The target was SWR1-complex protein 7 from Saccharomyces cerevisiae.

Target sequence: MDCPSNVVLLLLQLVLQRQQTLAHRDKSVDLQTLLKDPVIDNDVLVEFKTHKLVQLYGPQYCRDISLRGLKTMVTDIFANGIPKNAQSSGNDQPVTVVDLANYYYMQRINELQNTELPQLKEALLTRLEHMI

Starting binder sequence: SEELLAQKKEYAKDDPTLQAMYEFIKRSGKASEEDLKEFVELFKKKYDANKEISGIEKFYDKYLN

Structure prediction before any mutation:
């Protein structure tokens, strides 16, 4: 999947938030079941499509995505899964949206802290050296 | 250029290396207008990256822990 990691993380955050809202509003709905097989509805779709990260940095197919397309994207994310050493619940439990969000959170933080920010710091230091 | 220096101070406040660069630029008086604009752009990019980290960490604290 060619989607930027911050856009994938955003999607997982919105999906997780939606499941918690649905389970809070309707106590007959089991949150743990939703975390394994989340409801992807129009509220998630609208919030995702209109989000600044998607509008500014998302690929074209995310900005124009349909509800069916969004459901497919989430299904693909679950099918790809996470490395087994990254699962907190071990190998005998289904992957949840929490597991996926935590995995992509770790990946995005690592990219920012260990690659993007050091590159910006080095660029600033190089420019300062040219002023001296 | 006072506005540019204020923006640099805001963007640099959480990084000791950037803070030192800000103080040097402020005291030197040697930076051209183009140099100051380039520094503001780089500081803004770093500020935006830190803001993204802060937003991601806030979500993590609320929903993943």
């Amino acid at each position: 999947m060619d989607c930027p990691s911050n856009v994938v993380l955003l999607l997982l955050q919105l999906v997780l938030q939606r499941q918690q809202t649905l389970a809070h509003r309707d106590k007959s709905v089991d949150l743990q079941t939703l975390l394994k097989d989340p409801v992807i509805d129009n509220d998630v779709l609208v919030e995702f499509k209109t989000h600044k990260l998607v509008q500014l940095y998302g690929p074209q197919y995310c900005r124009d995505i349909s509800l069916r397309g969004l459901k497919t994207m989430v299904t693909d994310i679950f099918a790809n899964g996470i490395p087994k050493n990254a699962q907190s619940s071990g190998n005998d439990q289904p992957v949840t949206v929490v597991d996926l969000a935590n995995y992509y959170y770790m990946q995005r933080i690592n990219e920012l802290q260990n690659t993007e920010l050091p590159q910006l710091k080095e660029a600033l230091l190089t420019r300062l050296e040219h002023m001296i | 250029s006072e506005e540019l220096l204020a923006q640099k101070k805001e963007y640099a406040k959480d990084d000791p290396t950037l803070q030192a660069m800000y103080e040097f630029i402020k005291r030197s008086g040697k930076a051209s207008e183009e140099d100051l604009k380039e520094f503001v752009e780089l500081f803004k990019k770093k500020y935006d990256a830190n803001k993204e980290i802060s937003g991601i960490e806030k979500f993590y604290d609320k929903y993943l822990n």

Every structure and binding outcome described here was predicted by computer, and none was measured.

The first candidate carried Y63→H, near the end of the binder's second helix, and it scored just as poorly as the start. Neither version could be placed reliably on the target, so there were no contacts to compare. The starting sequence remained the working design.

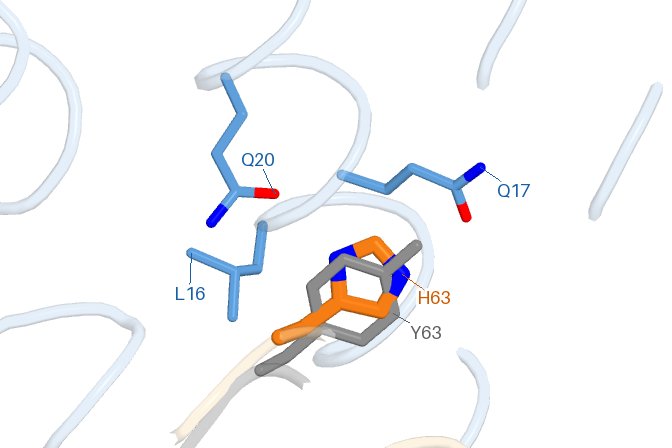
Y63→H near target L16, Q17 and Q20, with the old side chain in gray, the new one in orange and target residues in blue. Here and below, any dashes link polar atoms that lie close in one sampled model; the text counts only contacts that most of the models share.

F59→Q, a turn earlier in the same helix, scored level with the working design. An aromatic ring had given way to a polar amide, and the binder had no settled position with either.

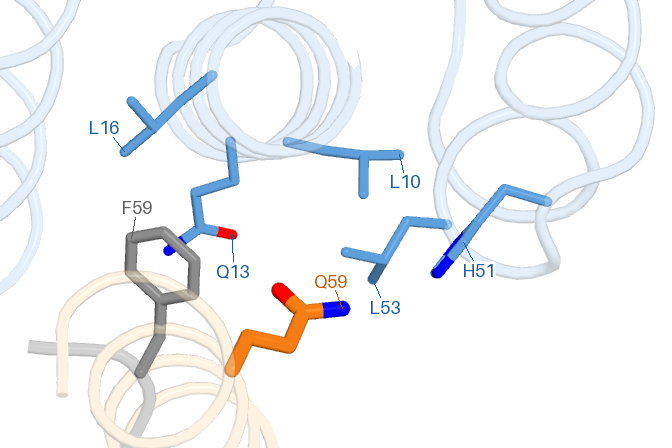
F59→Q with target L10, Q13, L16, H51 and L53.

With L64→Y, in the binder's tail, the score stayed equally low. Tyrosine offered a broader surface than leucine and a hydroxyl for hydrogen bonding, but no dependable arrangement of the two chains emerged.

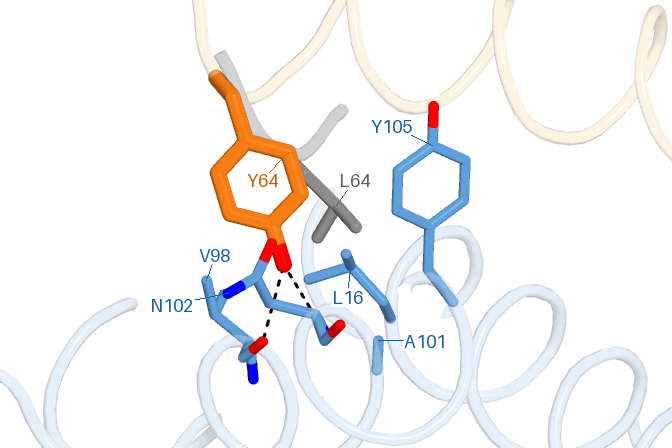
L64→Y beside target L16, V98, A101, N102 and Y105.

The candidate with K45→V scored neither above nor below the working design. It traded a long, charged side chain in the second helix for a short, greasy one, and the docking remained uncertain.

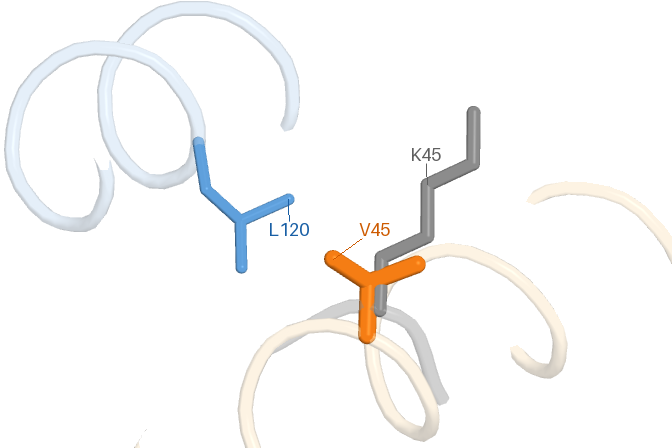
K45→V near target L120.

Next came A31→I, which also tied with the start. The extra hydrophobic bulk, in the loop between the binder's two helices, did not establish a clear interface.

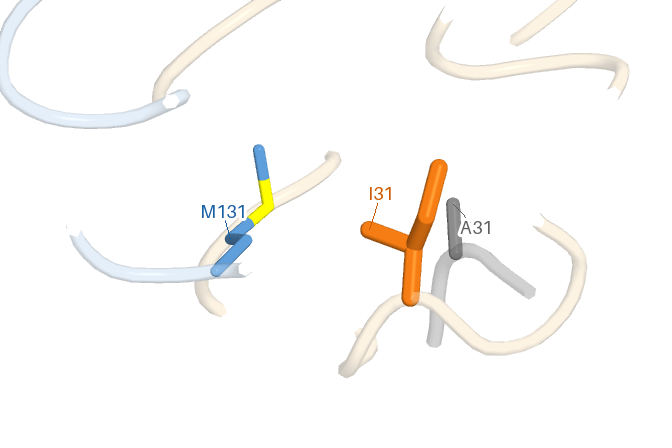
A31→I near target M131.

The pair K45→I + N50→W scored as low as the working design. Both changes put large nonpolar groups in place of polar ones on the second helix. Such groups can bury a lot of surface, but the prediction found no convincing place for them on the target.

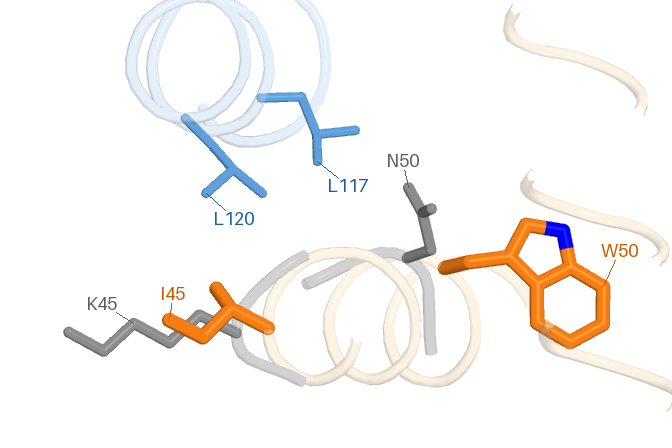
K45→I + N50→W with target L117 and L120.

For I25→M + A49→I, the result was another tie. The first helix received a more flexible hydrophobic residue and the second a bulkier one, with the binder's position still unresolved.

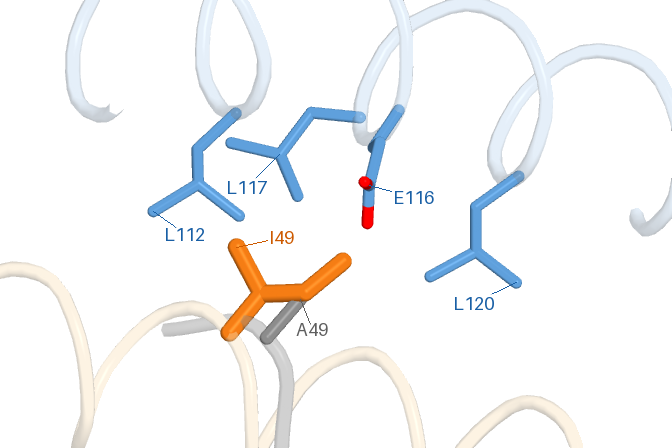
A49→I, one change of the pair, with target L112, E116, L117 and L120.

L42→F + I56→F left the score where it had been. Two aliphatic side chains on the second helix became aromatic rings, without producing any contacts that could be trusted.

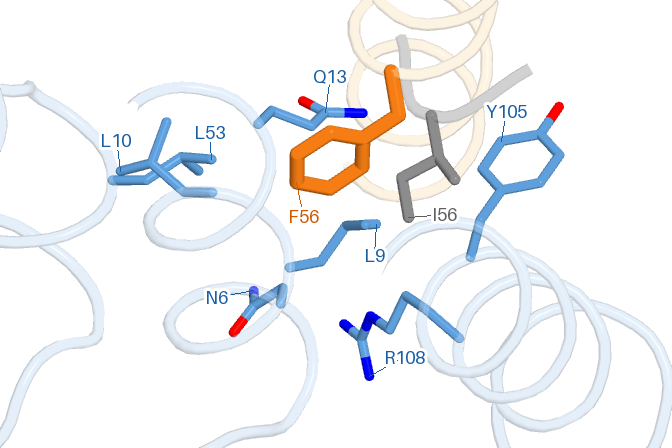
I56→F, one change of the pair, among target N6, L9, L10, Q13, L53, Y105 and R108.

I53→W, also on the second helix, scored on a par with the start. Even the largest aromatic side chain left the binder without a definite seat, and none of the changes so far was carried forward.

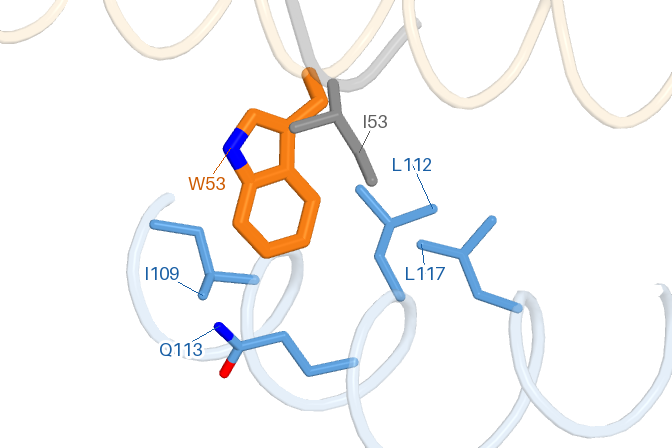
I53→W with target I109, L112, Q113 and L117.

The candidate with Y60→H scored above the working design. With tyrosine there had been no reliable docking, whereas now the binder took up a defined position. Its H60, late in the second helix, hydrogen-bonded to target N102 and rested against target Y105.

Histidine has a smaller ring than tyrosine, with its hydrogen-bonding atoms in the ring itself. That plausibly suited a site where an amide and an aromatic side chain lay close together. This candidate became the working design.

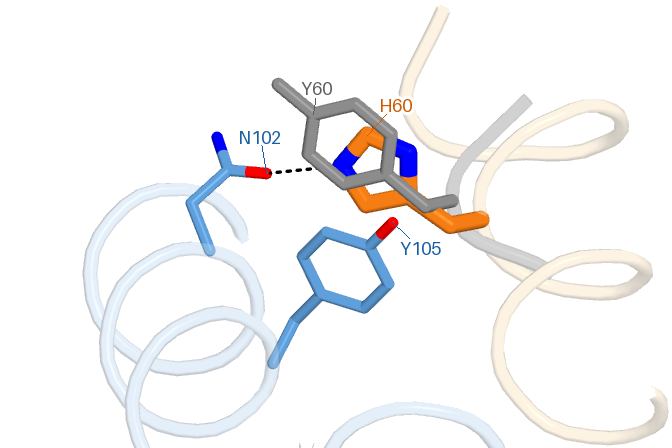
Y60→H with target N102 and Y105.

F43→V scored about the same as the new working design. On the binder's second helix, F43 had leaned on target L124, which the shorter valine only grazed. Elsewhere, binder F24 picked up target I132, while binder I25 lost target L128 and I132, and binder F39 lost target L128. The large ring at position 43 therefore seemed dispensable, but removing it brought no advantage, and the change was not kept.

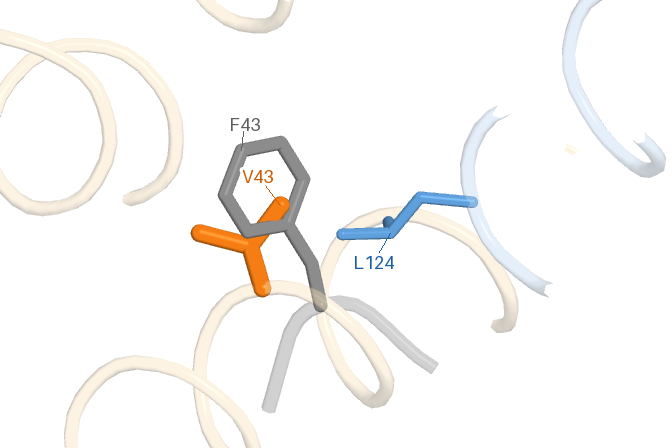
F43→V next to target L124.

With M21→Q, in the first helix, the score rose above that of the working design. Methionine had lain against target L128, while glutamine only brushed it, and binder I25 also lost its contact with that leucine. These thinner contacts did not explain the gain. A polar amide might have been more comfortable at a partly exposed position, but that was only a guess. Q21 joined H60 in the working design.

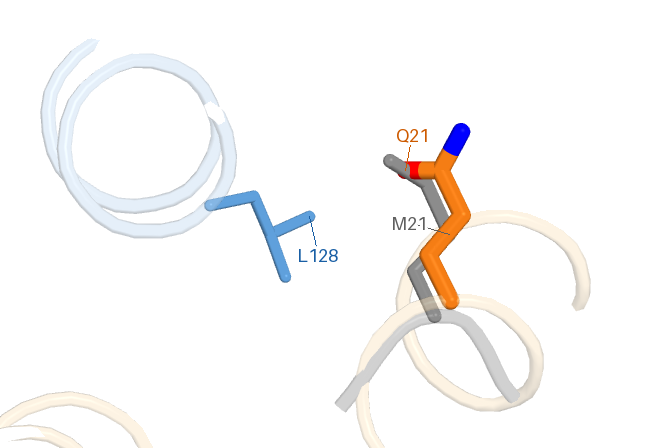
M21→Q next to target L128.

F39→I + L42→Y scored far below the working design. Binder F39 had nestled among target L124, R127, L128 and M131, and binder L42 had covered target A123 and L124. After the two changes, the binder could no longer be positioned with any certainty.

Isoleucine may have been too small to span this largely nonpolar stretch of target helix, or tyrosine too bulky and polar to stand in for leucine. Because they came together, neither could be blamed alone, and both were dropped.

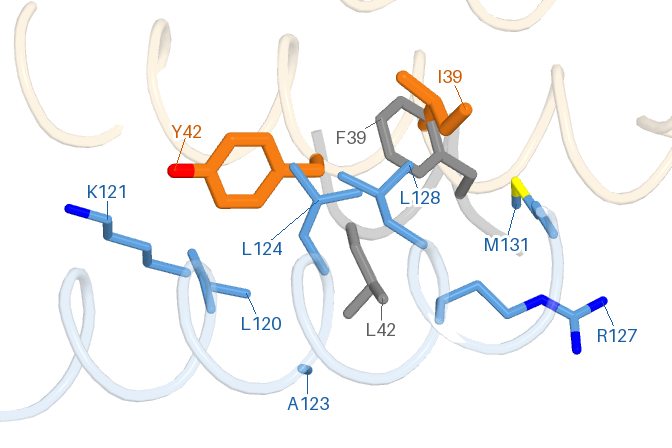
F39→I + L42→Y with target L120, K121, A123, L124, R127, L128 and M131.

Then came E38→Q + I53→Y, which scored above the working design. Binder E38 had formed a salt bridge with target R127, and glutamine stayed against that arginine with a hydrogen bond instead. Binder I53 had touched target I109 and L112. Tyrosine kept both, extended to target Q113 and L117, and hydrogen-bonded to Q113. Elsewhere, binder Y11 gained target L117 and P118, and binder D14 gained target K121, while binder N50 let go of target L117.

A ring with a polar tip looked well matched to a hydrophobic patch bordered by a glutamine, although the credit could not be divided between the two changes. Tryptophan at position 53 had been tried only in a binder with no settled position, so it offered no fair comparison. Both changes entered the working design.

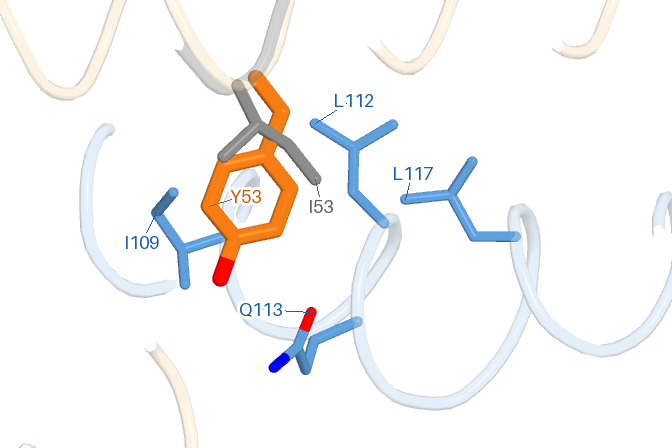
I53→Y, one change of the pair, with target I109, L112, Q113 and L117.

The single change F39→Y scored below the working design. Tyrosine met the same target residues as phenylalanine, namely L124, R127, L128 and M131, and the differences lay farther away. Binder L4, L18 and I25 gained target I109, L125 and I132, respectively. Binder D14 lost its packing against target K121, binder I56 parted from target Y105, and binder Y63 lost a hydrogen bond to target Q17.

One reading was that the added hydroxyl sat awkwardly in a mostly greasy site and nudged the whole binder. The working design kept F39.

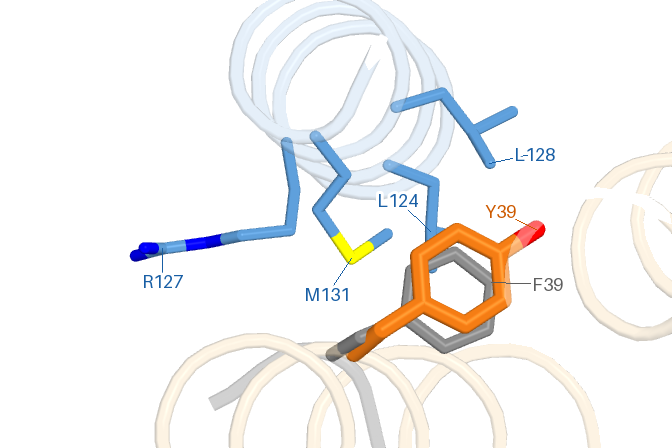
F39→Y among target L124, R127, L128 and M131.

H60→Y, which restored the starting residue, put the score far below that of the working design. Histidine had still been resting on target Y105, though by now without the hydrogen bond to target N102. With tyrosine the binder docked differently, and Y60 lay against target L16, Q17 and Q20 and hydrogen-bonded to their backbone.

These contacts belonged to another arrangement, so they were no sign of a better fit. The longer side chain probably could not be accommodated where histidine had sat. The swap had now favored histidine in both directions, and H60 stayed.

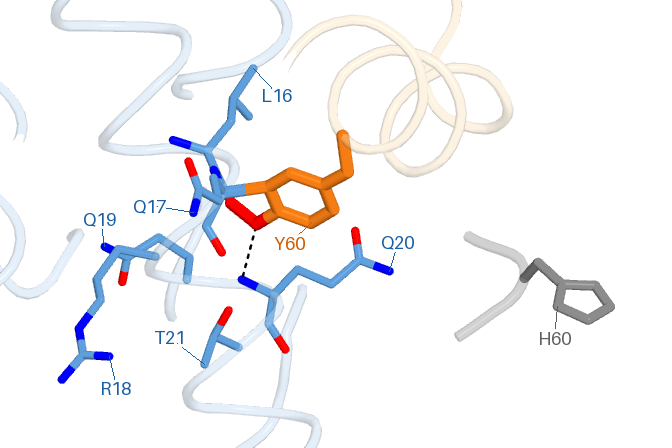
H60→Y, with the old binder laid onto the new pose, near target L16, Q17, R18, Q19, Q20 and T21.

The candidate with L36→V + A49→V scored far below the working design. Binder L36 had been in contact with target M131 and binder A49 with target L117, but with the two valines no reliable complex was predicted. Valine might have fallen short at position 36 or crowded position 49. It also branches close to the backbone, which could have unsettled the second helix. These possibilities could not be separated, and neither change was kept.

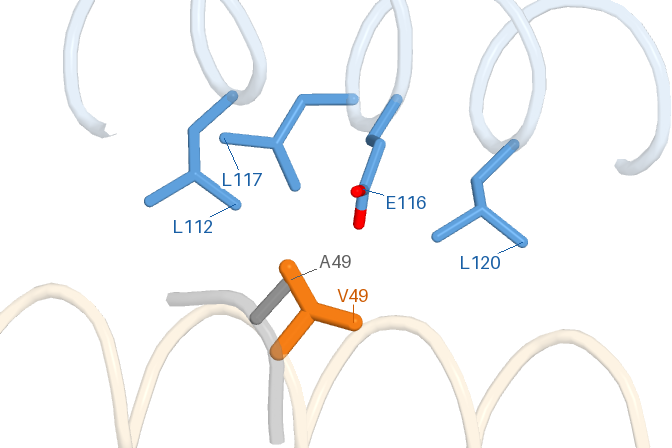
A49→V, one change of the pair, with target L112, E116, L117 and L120.

The best design overall carried M21→Q + E38→Q + I53→Y + Y60→H. It scored far above the start, and its interface was predicted with moderate confidence.

Final binder sequence: SEELLAQKKEYAKDDPTLQAQYEFIKRSGKASEEDLKQFVELFKKKYDANKEYSGIEKFHDKYLN

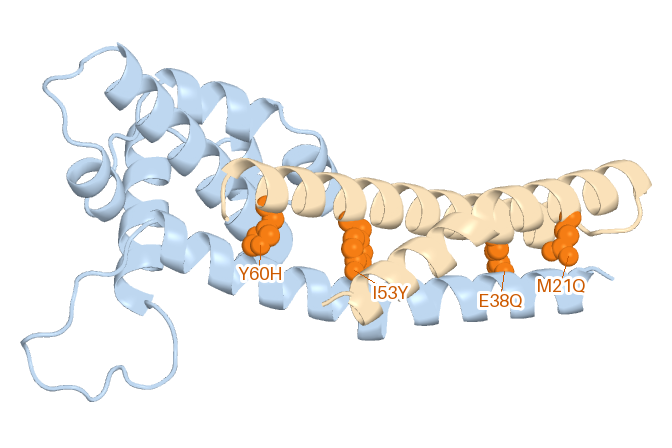
The whole final complex, with the target in pale blue, the binder in pale orange and the side chains that differ from the start as orange spheres.

What the predictions favored against this target was a binder whose second helix laid hydrophobic side chains along the target's helices, with polar partners alongside. The clearest preference was for compact histidine over tyrosine at binder position 60, against target Y105. At position 39, phenylalanine was preferred to tyrosine among target L124, R127, L128 and M131. Binder L36, L42 and the small A49 continued that nonpolar face, although they were changed only as parts of pairs.

The predictions also favored binder Y53 and Q38 together, hydrogen-bonded to target Q113 and R127, respectively, and glutamine over methionine at binder position 21. In the final model, binder I56, F59 and L64 added nonpolar contacts and binder Y63 hydrogen-bonded to target Q17. Binder D14, D35 and E52 formed salt bridges with target K121, R127 and R108, in that order. None of these supporting positions was varied in a docked design.

The things to avoid, by these predictions, were tyrosine at binder position 60 or 39 and the combinations F39→I + L42→Y and L36→V + A49→V. Adding hydrophobic bulk did nothing for predicted binding while the binder lacked a defined position, and the changes that were kept all brought side chains able to form hydrogen bonds.